# Nanobody substitutions against a PadR N-terminal domain protein

The target is the bacterial transcription regulator PadR N-terminal domain-containing protein, and the binder is a nanobody, with each chain numbered sequentially from its first residue.

Target sequence: MIIDSFKNLTESMFYVLMAFYEKETFGTEIVEFITRVSNGRVPMGPGTLYTILSKFEEGGLIIEIAVEGRKRTYQITQKGRDVFDEEIRRLDEVLETAHSLKKRVDDHKV

Starting nanobody: QVQLVESGGGLVQAGGSLRLSCAASGRTSSILVMGWFRQAPGKERESVAAIILDNGGTHYADSVKGRFTISRDNSKNTVYLQMNSLKPEDTAVYYCAATDVSVRSWTDSNRYWGQGTQVTVSS

The two are predicted to dock like this:
């Protein structure tokens, strides 16, 4: 079982998986996507990207579907989609908890 | 231990159509991707089309997009390649290929290969 090793994605891992959820893609295109959707807040270096891709490939979340020279194109698997969907659910729960706490605290202020 | 058997090759005039079939047998539950490569005389073998079996995701070479369609018959462990608007440049030996969960890439070194079926497109 390797689902448990992907229960709490790092922010970088989540954005990389998000790129694959949209469409098949490759290294430079992933970096461009992440830079765009995060407004440059999530830096993505080549070493970090390759490490994440390797982990996702080993975990069965993505599969290399084409190789053209140095360009390696991947697609997300159903397992990868399930991991992404579960992370969304987890983040929703975290945010809901934070909002509830903040409301309780703010409501008691004079 | 997966065996792949292709069928459906042959001679066809330019503009015509052919449908290739690939039947998988053996330990087919471990297969992650099935699809097709082709090799023309004097050329390197190239990927044509692939289908990811768990979610139906497909991939096509640019040279065949819009003309070729890959599909799977879930009840038979069979994939099909519908080849429409065939051109002389499509002439090649077509190989069915498969990967399993232990080989997580669709490459020329795929784990299982069929024997190949000749497709010849005359002008």

Nobody has made or tested any of these nanobodies: the structures are modelled, and every effect on binding is a prediction.

## D to Q at position 54 and H to G at position 59

This mutant carries two substitutions in CDR2 of the starting nanobody: D to Q at position 54 and H to G at position 59. It is far less likely to bind, by the model, so the starting nanobody remains the template.

In the template, the side chain of D54 makes an H-bond to the backbone of the target's Q78 and rests against that residue. H59 makes an H-bond to the target's E24, in a loop, and packs against I65 and A66, in a strand. The model does not place the mutant with confidence, so its new contacts can't be read. Glycine has no side chain to do the work of H59, which probably matters, but the two substitutions came together and their shares can't be separated.

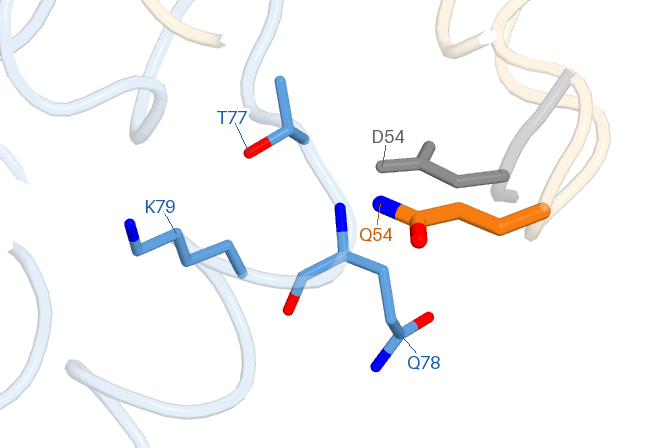
D to Q at position 54, with the old side chain in gray, the new one in orange and the target's T77, Q78 and K79 in blue. Only one of the repeated predictions is pictured each time, with dashes for its possible hydrogen bonds; the discussion ignores those that don't recur across predictions.

## R to K at position 104 and T to I at position 107

Two CDR3 substitutions come next: R to K at position 104 and T to I at position 107. The mutant is predicted to bind more tightly than the starting nanobody, and it becomes the new template with both changes.

K104 does what R104 did. It lies against E57 and E58, on a helix of the target, and keeps a backbone-to-backbone H-bond with E64. The visible change is at position 107, where T had only slight contact with E64 and V67, while I packs against I65, A66 and V67. A greasy side chain facing mostly greasy neighbors is a likely reason for the gain, though the pair was not tested apart.

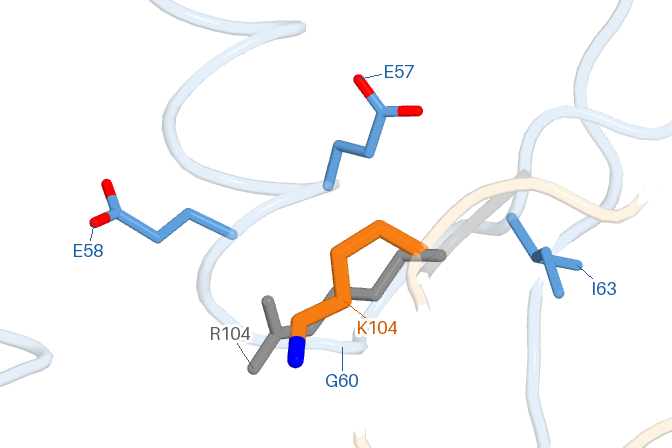
R to K at position 104, with the target's E57, E58, G60 and I63.

## K to I at position 104

Here the new K104 is replaced: K to I at position 104, alone. Predicted affinity falls steeply, and the template keeps its lysine.

K104 sits beside two negatively charged target residues, E57 and E58. Isoleucine is of moderate size but has no charge, so it offers nothing to attract them, which may be why the model finds no pose it trusts. With no reliable pose, the fate of the backbone H-bond to E64 is unknown.

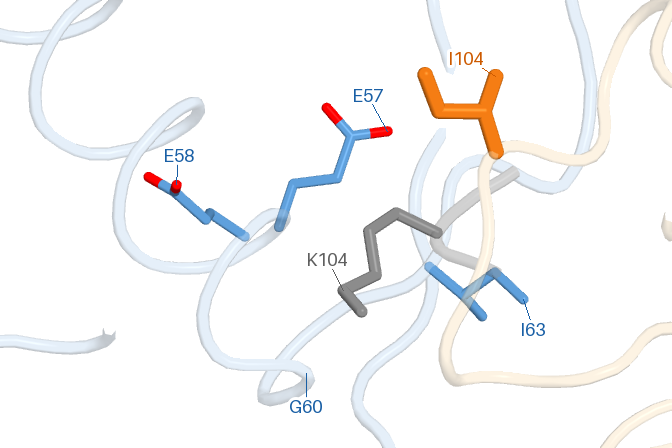
K to I at position 104, the mutant laid onto the earlier design's pose, with the target's E57, E58, G60 and I63.

## H to Y at position 59

This mutant has one substitution in CDR2, H to Y at position 59. It is expected to be a weaker binder than the template, which stays unchanged.

The H59 side chain makes an H-bond to the target's E24 and packs against E24, I65 and A66. Y59 still covers I65 and A66, but in the model it loses both the H-bond and the packing with E24. Nearby, the binder's A50 also gives up its contact with I65. The likely cost is the lost polar partner for E24, since the greasy part of the contact survives.

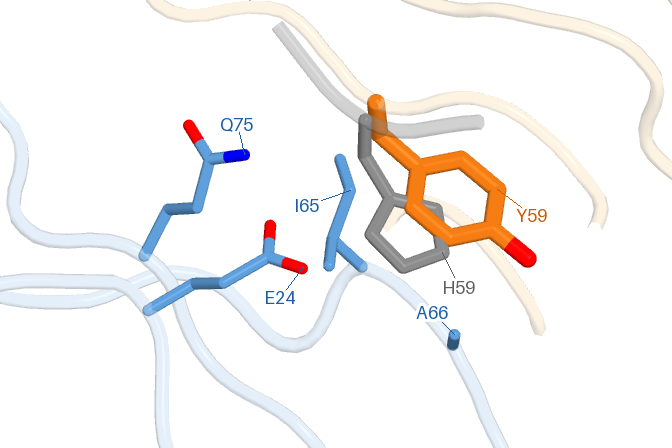
H to Y at position 59, with the target's E24, I65, A66 and Q75.

## D to T at position 54 and T to Q at position 58

Two CDR2 positions change together: D to T at position 54 and T to Q at position 58. The pair is predicted to be very harmful, and neither substitution is kept.

T54 is left with only a slight touch on Q78, without the H-bond that D54 makes to that residue's backbone. Position 58 looks untouched: its H-bond to the target's Q75 comes from the binder's own backbone, and Q58 still makes it. Farther off, I107 no longer packs on V67, and the binder's D108 loses a salt bridge with the target's R72. Threonine is shorter than aspartate and uncharged, which may explain the lost hold on Q78. The contacts point to position 54, but a joint test can't prove it.

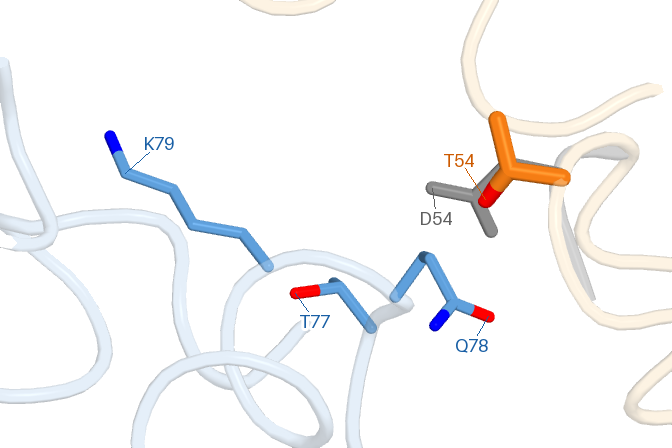
D to T at position 54, with the target's T77, Q78 and K79.

## I to L at position 52

The single substitution here is I to L at position 52, in CDR2. By the model, this mutant is more likely to bind than the template, and L52 is carried forward.

I52 packs against the target's I63 and Q75. L52 keeps both and adds T77, although A50 loses its contact with I65. The two side chains are equally greasy and have the same number of atoms, so the difference probably lies in shape: leucine branches farther out and seems to reach a little more of the surface.

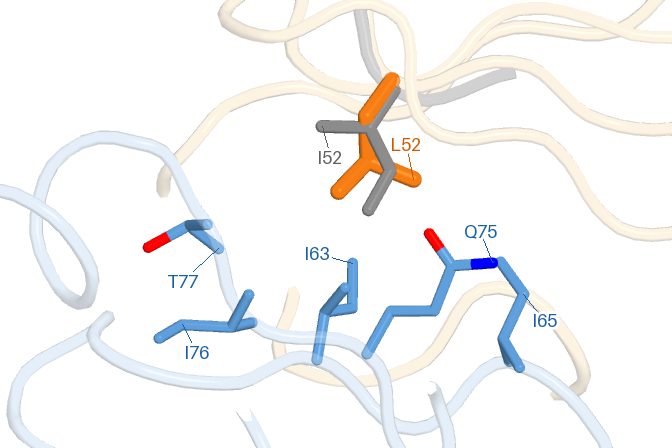
I to L at position 52, with the target's I63, I65, Q75, I76 and T77.

## H to V at position 59 and K to H at position 104

This mutant joins a CDR2 substitution, H to V at position 59, with one in CDR3, K to H at position 104. Predicted affinity drops by a large margin, and the template holds.

In the template, H59 has its H-bond to E24, while K104 lies against E57 and E58 and forms a salt bridge with E58. The mutant has no pose the model is sure of. Valine can't make a side-chain H-bond, and histidine is mostly uncharged at neutral pH, so both polar links are plausibly weakened. Which loss weighs more is unknown.

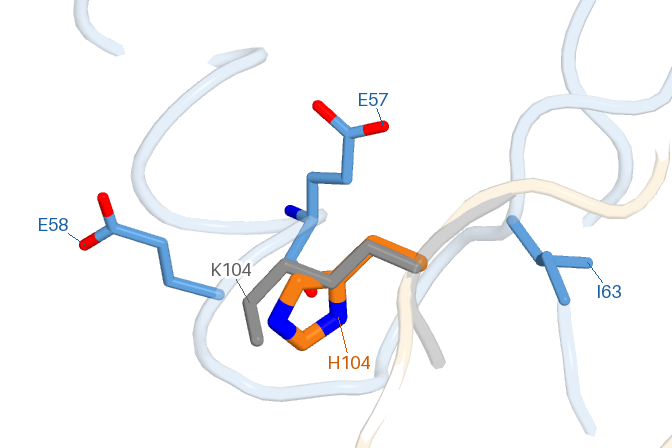
K to H at position 104, with the target's E57, E58 and I63.

## L to F at position 32 and T to V at position 99

One substitution falls in CDR1, L to F at position 32, and the other in CDR3, T to V at position 99. The mutant is expected to be a much weaker binder, and the template does not change.

The contacts give little warning of this. L32 only grazes the target's I63 and T77, and T99 has no lasting contact at all. The mutant's pose is uncertain, so the cause remains open. The bulkier phenylalanine may fit poorly, but nothing here shows it directly.

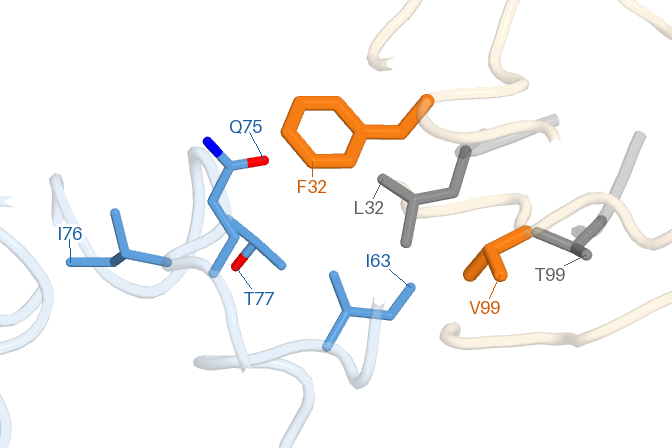
L to F at position 32 and T to V at position 99, with the target's I63, Q75, I76 and T77.

## K to L at position 104

Position 104 changes alone again, this time K to L. The model rates this mutant far less likely to bind, so K104 stays in the template.

The lysine's packing on E57 and E58, its salt bridge with E58 and the backbone H-bond with E64 are all gone, and L104 has no steady contact with the target. Leucine is a fair size but carries no charge, so the missing positive charge is the likeliest reason, as it was for isoleucine.

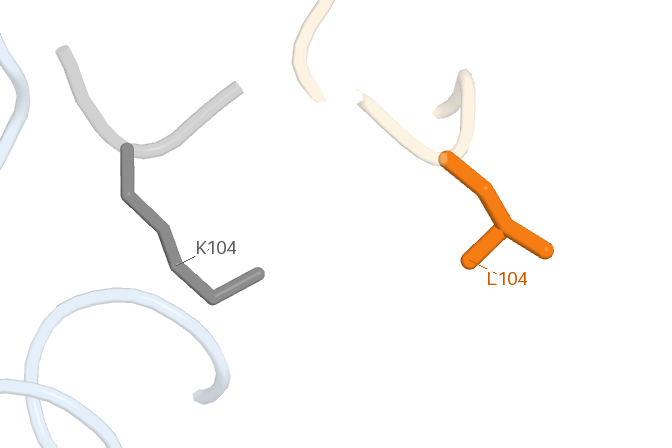
K to L at position 104, the old binder laid onto the new pose, with no target residue close enough to be drawn.

## V to A at position 103 and D to T at position 108

Two more CDR3 residues change: V to A at position 103 and D to T at position 108. Together they are predicted to be helpful, and both enter the template.

Position 103 barely meets I63 before or after. At position 108, the template's D sits close to the target's E64, and two negative charges repel. T108 is neutral and touches E64 only lightly. Relief of that repulsion is a reasonable explanation, but the smaller residue at 103 could also contribute.

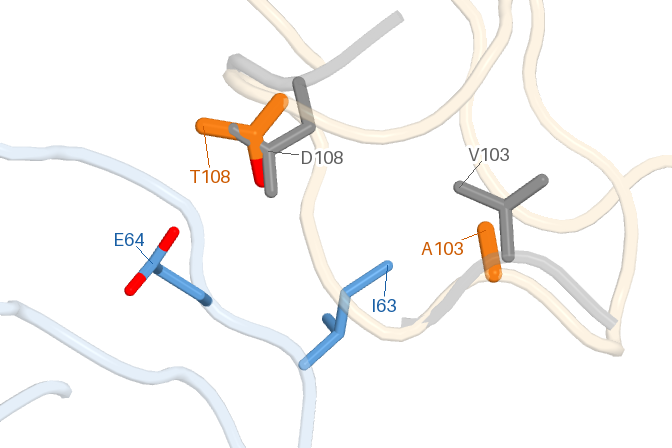
V to A at position 103 and D to T at position 108, with the target's I63 and E64.

## I to L at position 31 and N to V at position 110

This mutant pairs I to L at position 31, in CDR1, with N to V at position 110, in CDR3. It is predicted to bind much more weakly, and the template is kept.

Neither residue has a steady contact with the target, before or after. The losses are elsewhere: K104 gives up its salt bridge with E58 and its backbone H-bond with E64, and I107 no longer packs on I65. The substitutions may disturb the binder's own loops, but the contacts don't show how, or which one is responsible.

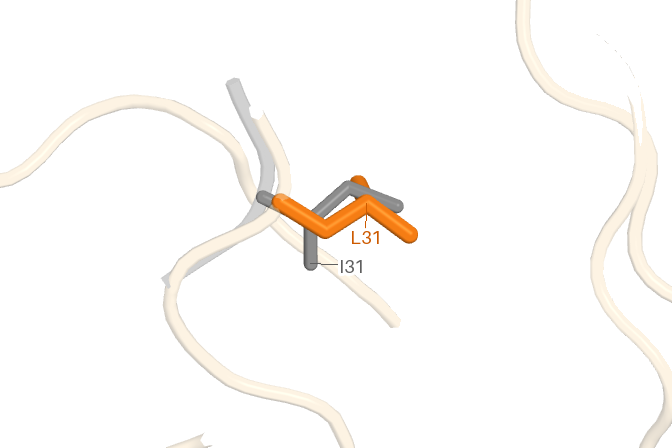
I to L at position 31, with no target residue close enough to be drawn.

## S to G at position 102

The substitution is S to G at position 102, in CDR3. It looks harmless: predicted affinity is about the same, and the template keeps its serine.

Neither S102 nor G102 has a steady contact with the target, which fits the flat result. The one loss is L52's contact with T77, and it does not seem to count for much here.

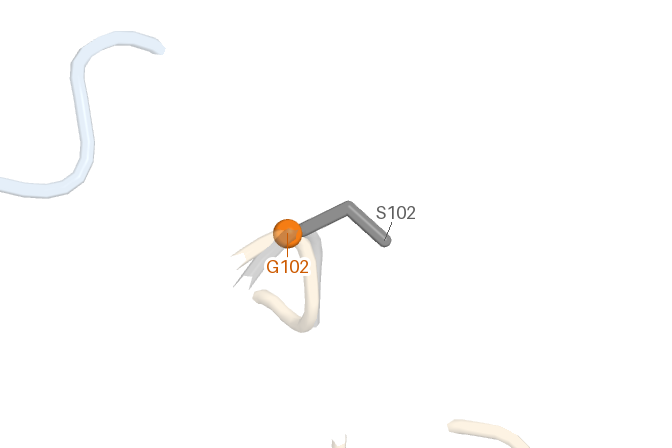
S to G at position 102, with no target residue close enough to be drawn.

## L to F at position 32 and T to V at position 99, on the newer template

The earlier pair, L to F at position 32 and T to V at position 99, is now made on a template that also has A103 and T108. It is again predicted to be harmful, though less severely, and the template stands.

This time the pose can be read. F32 packs on I63 and T77, which L32 only brushed, while V99 loses a faint touch on I63. More contact from F32 goes with a weaker prediction, so the contacts do not explain the result.

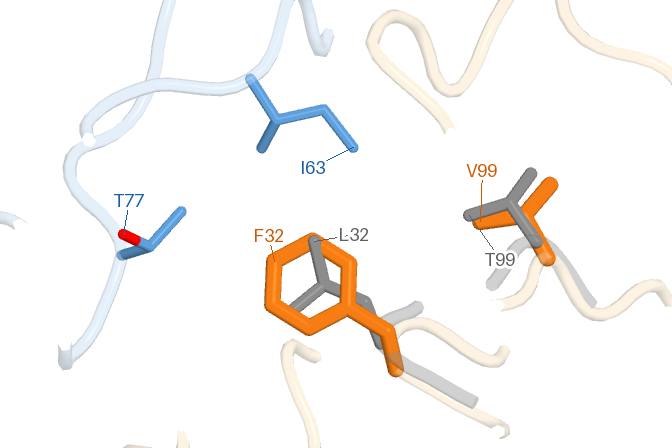
L to F at position 32 and T to V at position 99, with the target's I63 and T77.

## L to G at position 52

L52 is now cut back, with L to G at position 52 as the only substitution. The mutant is less likely to bind, by the model, and L52 remains.

L52 packs against I63, Q75 and T77. G52 has no steady contact with any of them, and I107 also loses its packing on V67. The missing greasy side chain is the probable cause.

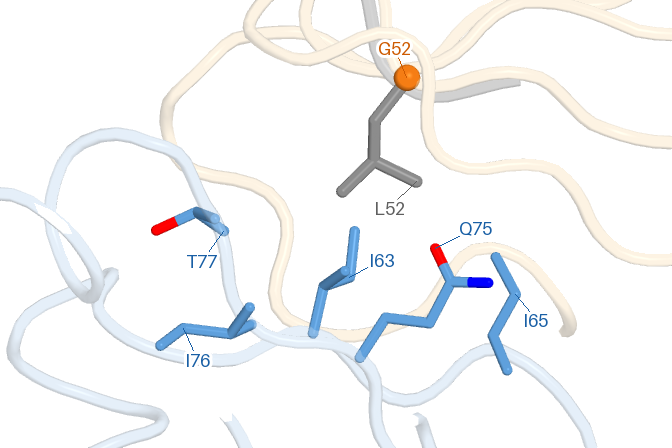
L to G at position 52, with the target's I63, I65, Q75, I76 and T77.

## D to K at position 54 and S to D at position 105

This mutant combines D to K at position 54, in CDR2, with S to D at position 105, in CDR3. Predicted affinity falls sharply, and neither substitution is kept.

D54 holds the backbone of Q78, and S105 makes an H-bond to E64 and packs on it. No trustworthy pose emerges for the mutant. D105 would put a negative charge beside the negative E64, a likely source of repulsion, but the change at 54 may matter as much.

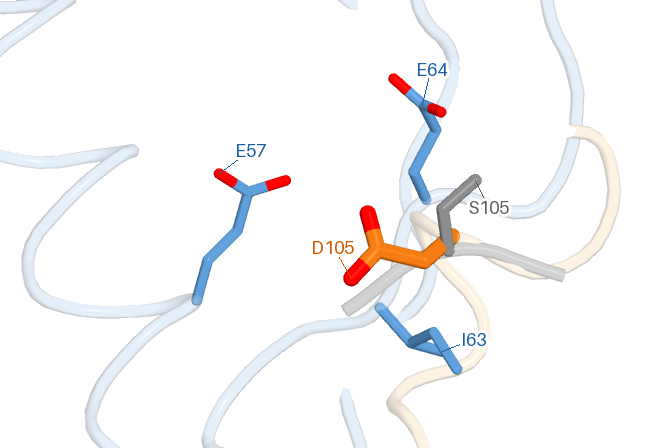
S to D at position 105, the mutant laid onto the earlier design's pose, with the target's I63, E64 and E57.

## L to A at position 52

Position 52 changes once more, L to A, alone. The mutant is expected to be a far weaker binder, so the template keeps L52.

A52 only brushes Q75, losing I63 and T77, and I107 again lets go of V67. Alanine is probably too small to fill the space. Yet it is predicted to do worse than glycine, which is smaller still, and the contacts don't account for that order.

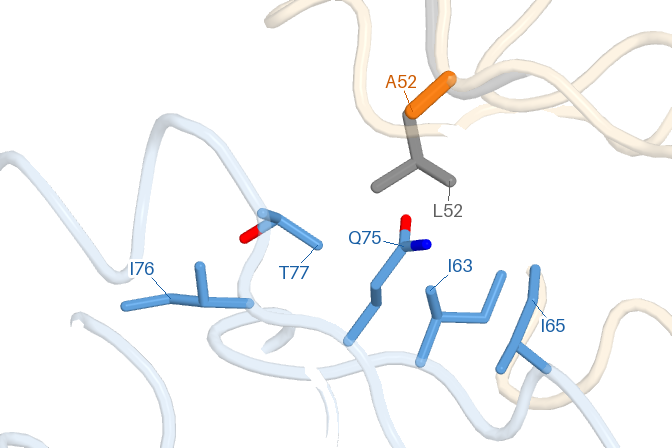
L to A at position 52, with the target's I63, I65, Q75, I76 and T77.

## The best design

The best design is the template as it now stands. It differs from the starting nanobody by I to L at position 52, V to A at 103, R to K at 104, T to I at 107 and D to T at 108, and it is predicted to bind far more tightly than the start.

Final nanobody: QVQLVESGGGLVQAGGSLRLSCAASGRTSSILVMGWFRQAPGKERESVAAILLDNGGTHYADSVKGRFTISRDNSKNTVYLQMNSLKPEDTAVYYCAATDVSAKSWITSNRYWGQGTQVTVSS

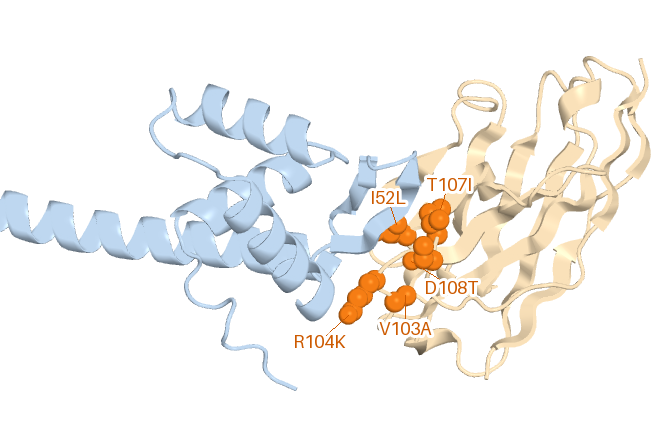
The whole final complex, with the target in pale blue, the binder in pale orange and the side chains that differ from the start as orange spheres.

## What this target wants from a binder

The predictions favor a positive charge at position 104, facing E57 and E58 on the target. Lysine serves there, and arginine makes the same contacts, while isoleucine and leucine each fail alone. Histidine fails too, though in a pair.

Position 52 calls for a greasy side chain of good size against I63, Q75 and T77. Leucine is preferred to isoleucine, and alanine and glycine are both poor. At position 107, isoleucine suits the greasy patch of I65, A66 and V67, though its benefit was seen only alongside the change at 104.

Histidine is the best residue tried at position 59, where it pairs with E24 and covers I65 and A66. Tyrosine alone is predicted to be weaker, and glycine and valine fare badly in pairs. Aspartate at position 54 holds the backbone of Q78. Glutamine, threonine and lysine all appear in much weaker mutants, but always with a second substitution.

Near E64, it seems wise to avoid negative charge: the predictions improve when D108 goes and worsen when D105 arrives, each time with another change. Finally, residues that hardly touch the target are not automatically free to change. Position 102 tolerates glycine, but the pairs at 31 and 110 and at 32 and 99 are predicted to be costly, for reasons the contacts leave unclear.